# Side-chain swaps in a nanobody against a bacterial N-acetyltransferase domain

The target was a bacterial N-acetyltransferase domain-containing protein.

Target sequence: MYDGELLNASIENEAGAVVAALNGHTWGGCCEVLNLWVHEDLRGAGVGSALMQAAEQEAVGRGCDQIVLWTHSFQAPKFYEKLGFQRLAPIPEYPIGHESIIYIKHLT

Starting nanobody, numbered sequentially along its chain: QVQLVESGGGLVQAGGSLRLSCAASGFVSNLLYLWWYRQAPGKEREWVAAIDLISGSTWYADSVKGRFTISRDNAKNTVYLQMNSLKPEDTAVYYCNVLKQLRTLKYRDYWGQGTQVTVSA

Here is the predicted structure of the unmutated complex.
Amino acid sequence: MYDGELLNASIENEAGAVVAALNGHTWGGCCEVLNLWVHEDLRGAGVGSALMQAAEQEAVGRGCDQIVLWTHSFQAPKFYEKLGFQRLAPIPEYPIGHESIIYIKHLT
Amino acid sequence: QVQLVESGGGLVQAGGSLRLSCAASGFVSNLLYLWWYRQAPGKEREWVAAIDLISGSTWYADSVKGRFTISRDNAKNTVYLQMNSLKPEDTAVYYCNVLKQLRTLKYRDYWGQGTQVTVSA
């Protein structure tokens, strides 16, 4: 039997509002990051990297051997490459003029 | 909770230097990162510099690289921003912001009130 387990990380400000979040899950020894969002006021400072590192540590603790994620070329693909993700597969022209990209990071 | 107090701002001529301080008090355990931001009148807040409080690694915005340096005094729970070769475009209110881990995958950030830096031509 395969059981999925949510992997969600968040930063709240002092008023309790979420200002950054990572959403994903683990199952079958794999981690998938579904969403990473950082409030505009915090961008450029490495907050997204901090959340990705937290997710990686949790995935390793759960026994995962990889993280996979899906992004678009008009988003920030070089951000994931700087974190050690490898470009696995593209879907060209999805959407037109751009591509969707699958990234993987092996956690061995 | 964490309280942050910035200090060390003031008026300085172009080419001059200032050292800002961000002093943390209260429940200061599990602080992970400290960022410096600045905001000039009529402009959006922009990130300036950062330190990983566990590893000691630092990184900087391109506009300040080579001129600004972060250091830390662990005994005083204080982080410093040494600002050299100041330019009029560095004029802004400077804020520190820290990230505290509350529990696994749950974090809270805290902001200081800011300190004014004015660089005259």

The structures and binding outcomes here are all predictions, with no experimental measurements behind them.

## Y107K and D109V

The first variant made two swaps in the binder's CDR3 loop, Y107K and D109V, and was predicted to bind far worse. In the parent sequence, Tyr107 and Asp109 formed backbone hydrogen bonds along a target strand, at Ser10 and Glu12. Both leaned on target Ile11, and Tyr107 also reached Leu51. The variant had no reliable placement on the target. Burying lysine's charge among nonpolar groups may have been costly, but we cannot separate the two swaps.

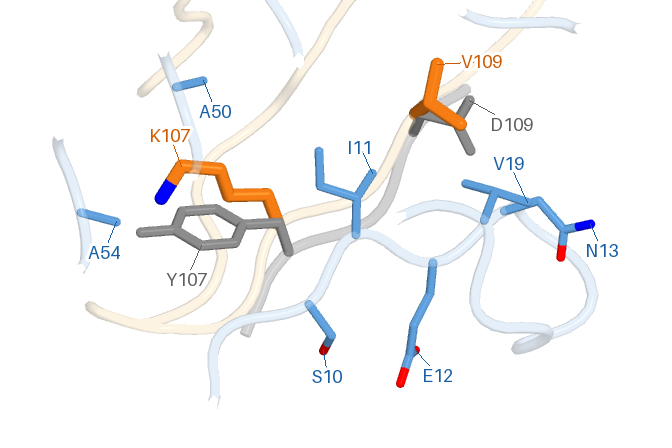
D109V and Y107K, with old side chains in gray, new ones in orange and target residues, including Ser10, Ile11 and Glu12, in blue. In every panel, a dashed line is a polar contact in that particular model; the description keeps to bonds found in a majority of the models.

## L105H and R108V

Back on the starting sequence, L105H with R108V was predicted to weaken binding greatly. Binder Leu105 had nestled between the target's strand residues Leu7, Asn8 and Ala9 and its helix residues Ala54 and Glu58. Binder Arg108 had formed a salt bridge with target Glu12. Histidine is more polar than leucine, and valine has no charge to offer, so either could explain why no convincing complex emerged.

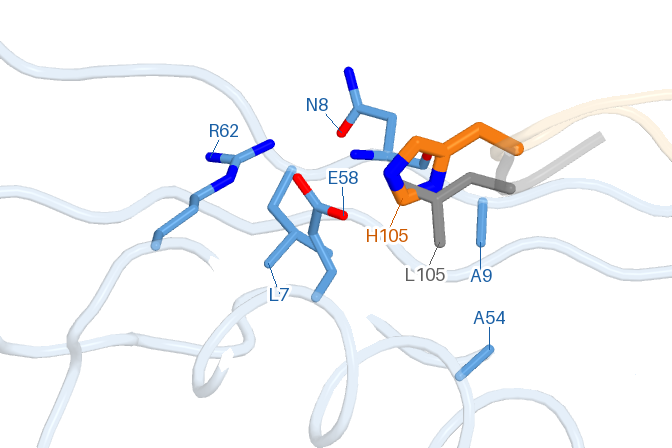
L105H, overlaid on the parent's pose, among target Leu7, Ala9, Ala54 and Glu58.

## L99V and L105I

The CDR3 pair L99V and L105I gave a variant predicted to bind much more weakly, with no dependable binding geometry. Both swaps preserved hydrophobic character, which leaves shape as a likely cause. Valine may have been too short to replace binder Leu99 against target Ile11. Isoleucine branches closer to the backbone than leucine and may have fitted poorly between the target's strand and helix.

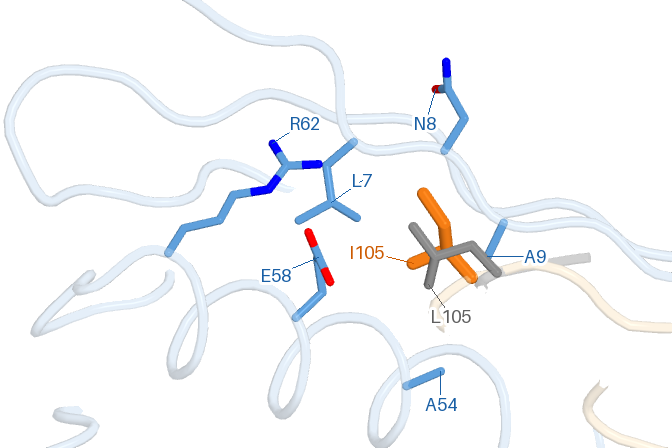
L105I beside target Leu7, Asn8, Ala9, Ala54 and Glu58.

## L105Y and D109N

With L105Y and D109N, predicted binding was far worse, so the parent sequence stayed. Tyrosine brought a large ring and a hydroxyl to the spot where leucine had met target Leu7 and Ala54. Asparagine removed a charge but left a polar group beside target Ile11. Crowding at binder position 105 is plausible, although there was no trustworthy structure in which to check it.

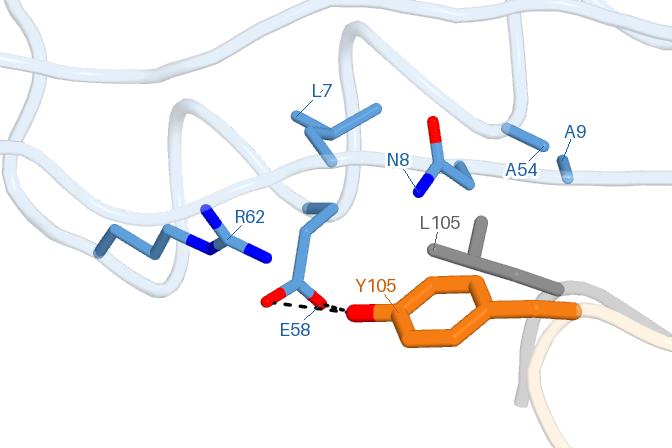
L105Y with target Leu7, Ala9, Ala54 and Glu58.

## Y33W and Y110F

Combining Y33W in CDR1 with Y110F in CDR3 was predicted to weaken binding. Locally, little was lost. Like the tyrosine before it, Trp33 touched target Ala50 and hydrogen-bonded to Gln53, and it now packed against Gln53 too. Phe110 kept the contact with target Glu14.

Elsewhere, binder Trp35 gave up its hydrogen bond and packing with target Ala45 while gaining contact with Gly46, and binder Tyr107 lost target Leu51. The larger ring at position 33 may have nudged its neighbours. Neither swap was kept.

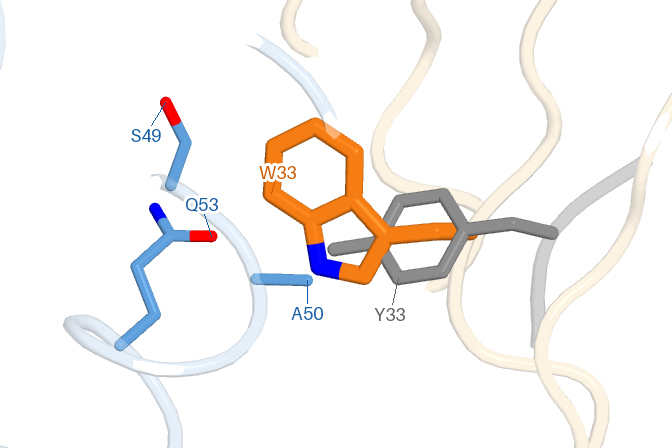
Y33W next to target Ser49, Ala50 and Gln53.

## K106R and D109L

With K106R and D109L in CDR3, the nanobody was predicted to bind more tightly. Lys106 had only grazed target Ser10, whereas Arg106 hydrogen-bonded to the backbone of target Asn8. Leu109 preserved the backbone bond to target Glu12 and the packing on Ile11, and it extended to Leu42. Binder Tyr107 lost its contact with target Leu51.

Exchanging a carboxylate for a hydrocarbon probably suited the nonpolar surface around target Ile11 and Leu42, though the new hydrogen bond may share the credit. This variant became the parent sequence.

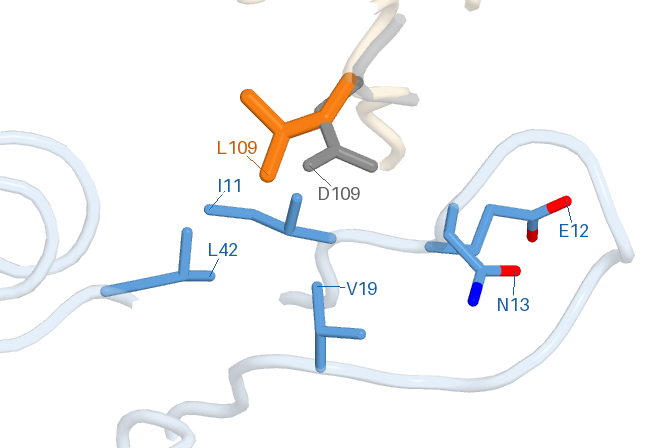
D109L among target Ile11, Glu12, Val19 and Leu42.

## L105F and Y110I

On that new parent, L105F and Y110I were predicted to weaken binding sharply. Phe105 touched the same target residues as leucine had, and Ile110 still lay against target Glu14. Binder Trp111 gained a backbone hydrogen bond to that glutamate, while binder Arg108 lost contact with target Asn13. These modest changes do not explain so large a drop. Notice that a side chain can keep all its neighbours without necessarily fitting them as well.

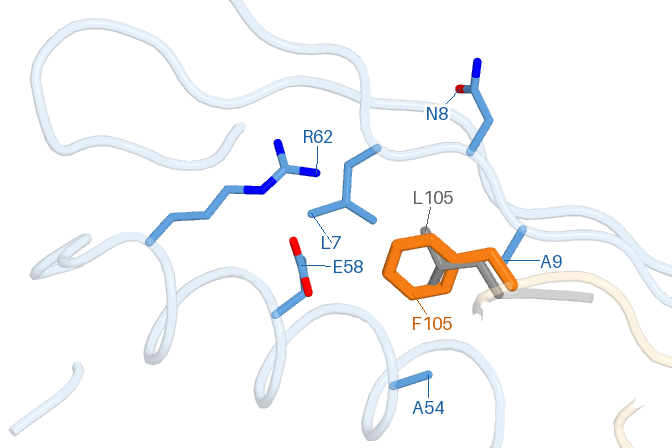
L105F alongside target Leu7, Asn8, Ala9, Ala54 and Glu58.

## L105P and Y107N

A variant carrying L105P and Y107N was predicted to bind far more weakly. In the parent sequence, the backbones of both binder residues paired with target Ser10. Proline has no amide hydrogen and restricts the backbone, so it may have disrupted that pairing. Asparagine, meanwhile, offered little to replace the tyrosine ring against target Ile11 and Ala54. The nanobody found no well-defined position on the target.

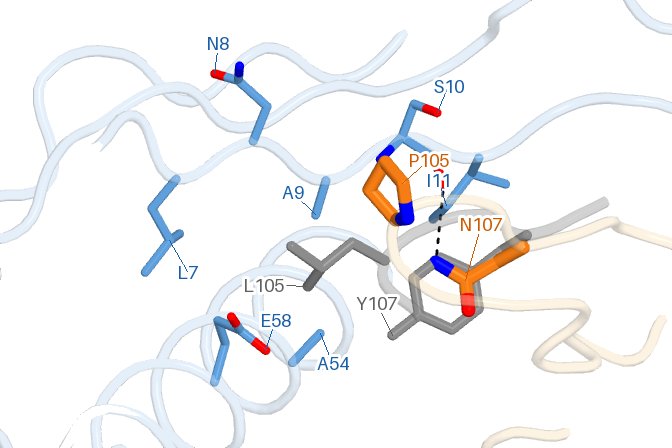
L105P and Y107N near target Ala9, Ser10, Ile11 and Ala54.

## R106W and L109N

Next came R106W with L109N, which was predicted to bind worse than the parent sequence. Trp106 traded arginine's hydrogen bond to target Asn8 for a hydrogen bond and packing with Glu12. Asn109 held the backbone bond to target Glu12 but let go of Ile11 and Leu42. That loss fits a preference for a nonpolar side chain at binder position 109, although the tryptophan may also have contributed. Arg106 and Leu109 stayed.

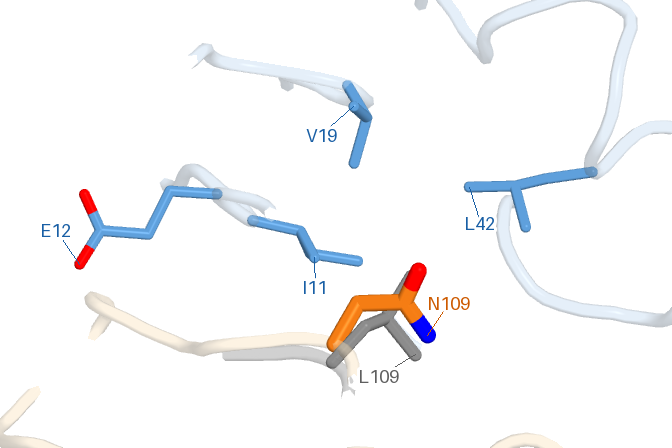
L109N with target Ile11, Glu12, Val19 and Leu42.

## L99I and Y107D

Together, L99I and Y107D were predicted to weaken binding severely, leaving no credible bound arrangement. Binder Leu99 and Tyr107 had both rested on target Ile11, so this variant altered the cover of that side chain from two positions. Aspartate seems the harsher swap, since it put a negative charge where a ring had met nonpolar surface, but the isoleucine was never tested alone.

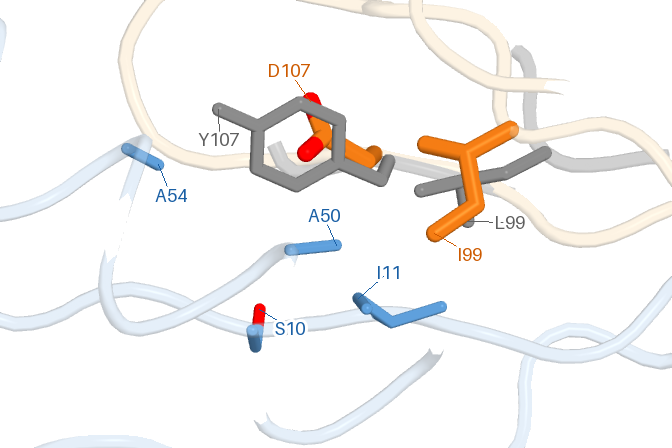
Y107D and L99I around target Ser10, Ile11, Ala50 and Ala54.

## Y33V and R108Y

The variant with Y33V and R108Y was predicted to bind much worse. Valine could not reproduce the hydrogen bond from binder Tyr33 to Gln53 on the target helix, and it had less reach toward Ala50. Tyrosine could not replace the salt bridge from binder Arg108 to target Glu12. Either loss may have mattered, but the modelled complex was too uncertain to show what the new residues did.

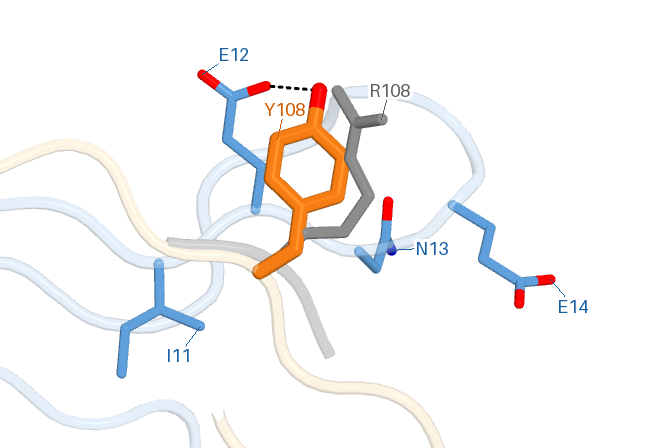
R108Y beside target Ile11, Glu12, Asn13 and Glu14.

## T104I and Y110P

Introducing T104I and Y110P into CDR3 led to far weaker predicted binding and no reliable docking position. Thr104 had only brushed target Glu58, while Tyr110 had lain against Glu14. Proline removed that ring and constrained the chain immediately after binder Leu109, whose backbone bonded to the target strand. I would suspect a distorted backbone, without ruling out the isoleucine.

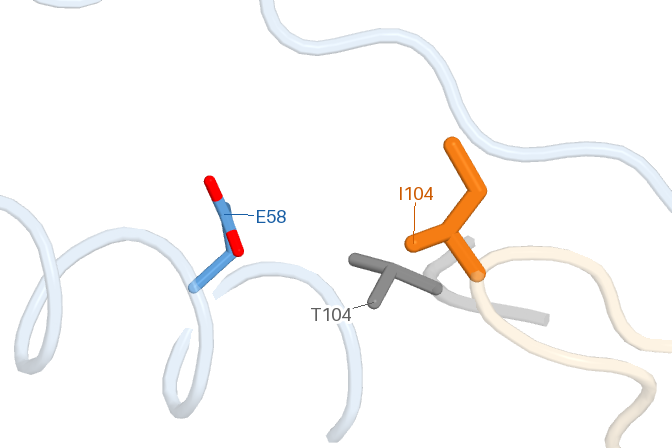
T104I, superimposed on the parent's pose, near target Glu58.

## Y33D and L105F

Y33D paired with L105F was predicted to bind far more weakly than the parent sequence. Asp33 lost the hydrogen bond to target Gln53 and scarcely reached Ala50. Phe105 kept most of leucine's contacts but lost target Ala54. Binder Trp35 and Trp59 also lost their hydrogen bonds to the backbone of target Ala45, with Trp35 packing against Ala50 in place of Ala45. The disturbance thus extended beyond the swapped residues. Both variants containing Phe105 had now fared very poorly, each with a different partner swap.

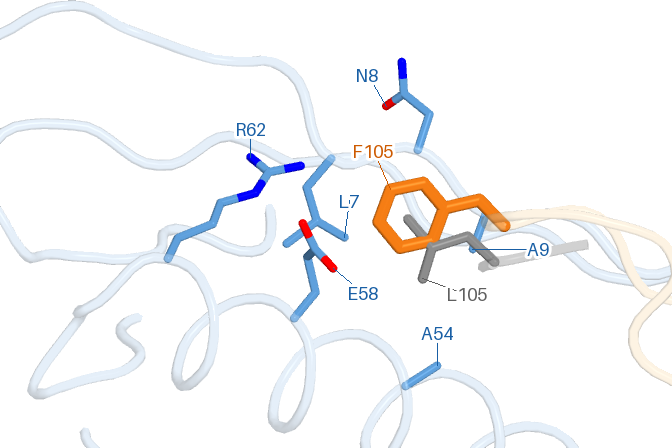
L105F amid target Leu7, Ala9, Ala54, Glu58 and Arg62.

## Y107W and Y110R

After Y107W and Y110R, the nanobody was predicted to bind much worse. Tryptophan kept an aromatic ring at binder position 107, but it may have been too bulky for tyrosine's place against target Ile11 and Ala54. Arginine could in principle have paired with target Glu14, which binder Tyr110 had touched. No convincing complex formed to support either idea, and the parent sequence stood.

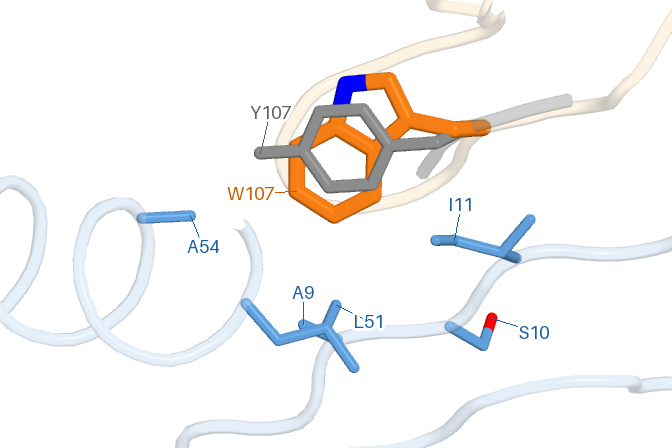
Y107W with target Ser10, Ile11, Leu51 and Ala54.

## Q101R and L109Y

The CDR3 swaps Q101R and L109Y were predicted to weaken binding greatly. Neither glutamine nor arginine at position 101 made lasting contact with the target. Tyr109 retained leucine's packing on target Ile11 and Leu42 and its backbone bond to Glu12. The visible loss was the hydrogen bond from binder Trp59 to target Ala45, which hardly accounts for the size of the drop. Tyrosine's hydroxyl may have been unwelcome on a nonpolar surface, or the added positive charge may have acted indirectly.

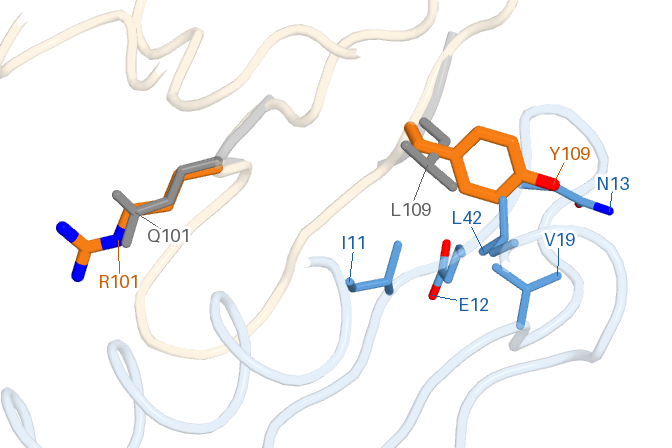
L109Y and Q101R, shown with target Ile11, Glu12, Val19 and Leu42.

## L99Y and R108H

With L99Y and R108H, both in CDR3, the variant was predicted to bind far more weakly. In the parent sequence, binder Leu99 had rested on target Ile11, while binder Arg108 had lain against target Glu12 and Asn13 and formed a salt bridge with the glutamate. Tyrosine may have fitted poorly in leucine's place, and histidine, shorter than arginine and mostly uncharged, was unlikely to keep the salt bridge. The complex was too poorly defined to tell which mattered, and neither swap was kept.

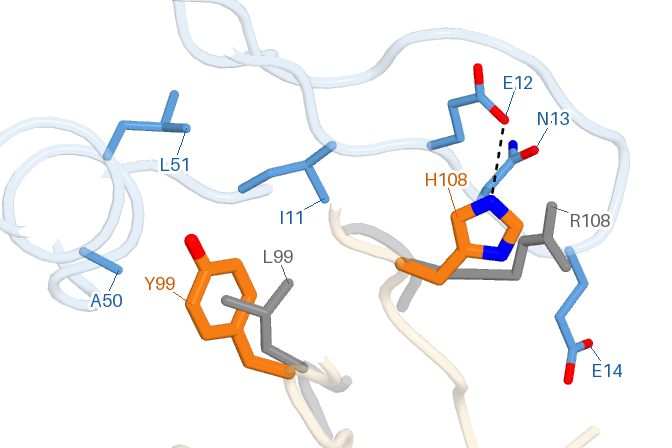
R108H and L99Y near target Ile11, Glu12, Asn13, Ala50 and Leu51.

## Q101E and L109F

The pair Q101E and L109F in CDR3 was predicted to strengthen binding. Phe109 kept the backbone bond to target Glu12 and the contacts with Ile11 and Leu42, and it also reached Val19 and Val47. Binder Arg108 no longer touched target Asn13.

A ring without a hydroxyl seems to have filled this hydrophobic patch more completely than leucine did. Glu101 had no persistent target contact, but an effect through charge or loop shape remains possible, so we cannot credit phenylalanine alone. Both swaps were kept.

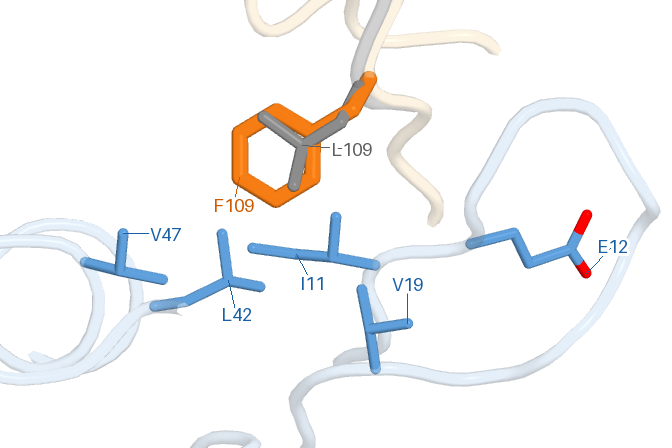
L109F among target Ile11, Val19, Leu42 and Val47.

## Q101E, K106R and D109F together

That variant was the best overall. It differed from the starting nanobody by Q101E, K106R and D109F, and it was predicted to bind far better, with a confidently modelled interface.

Final sequence: QVQLVESGGGLVQAGGSLRLSCAASGFVSNLLYLWWYRQAPGKEREWVAAIDLISGSTWYADSVKGRFTISRDNAKNTVYLQMNSLKPEDTAVYYCNVLKELRTLRYRFYWGQGTQVTVSA

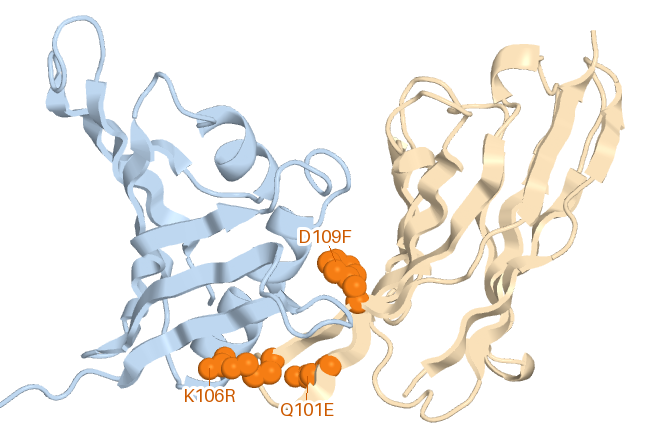
The whole final complex, with the target in pale blue, the binder in pale orange and side chains that differ from the start as orange spheres.

## What this target wants from a binder

The predictions favored a CDR3 that paired its backbone with target Ser10 and Glu12 through binder positions 105, 107 and 109. Their side chains supplied much of the packing: leucine at 105 between strand and helix, tyrosine at 107 against target Ile11, Leu51 and Ala54, and a sizeable nonpolar residue at 109, with phenylalanine in the best design. Between them, the favored residues were arginines, with Arg106 bonding to the backbone of target Asn8 and Arg108 pairing with Glu12.

Around that core, the favored design kept binder Leu99 on target Ile11, Tyr110 on target Glu14, and Tyr33 on target Ala50 and Gln53. Binder Trp35, Trp47 and Trp59 held the target loop around Ala45, and every variant seen to lose a hydrogen bond there was predicted to bind worse.

The predictions disfavored every replacement tried for Leu105 or Tyr107, even similar ones, as well as polar groups at 109, loss of Arg108, and proline in or beside the paired strand. Because all swaps came in pairs, these preferences are inferences. They point toward preserving the backbone pairing and the close-fitting side chains while covering more of the target's hydrophobic patch at Ile11, Val19, Leu42 and Val47.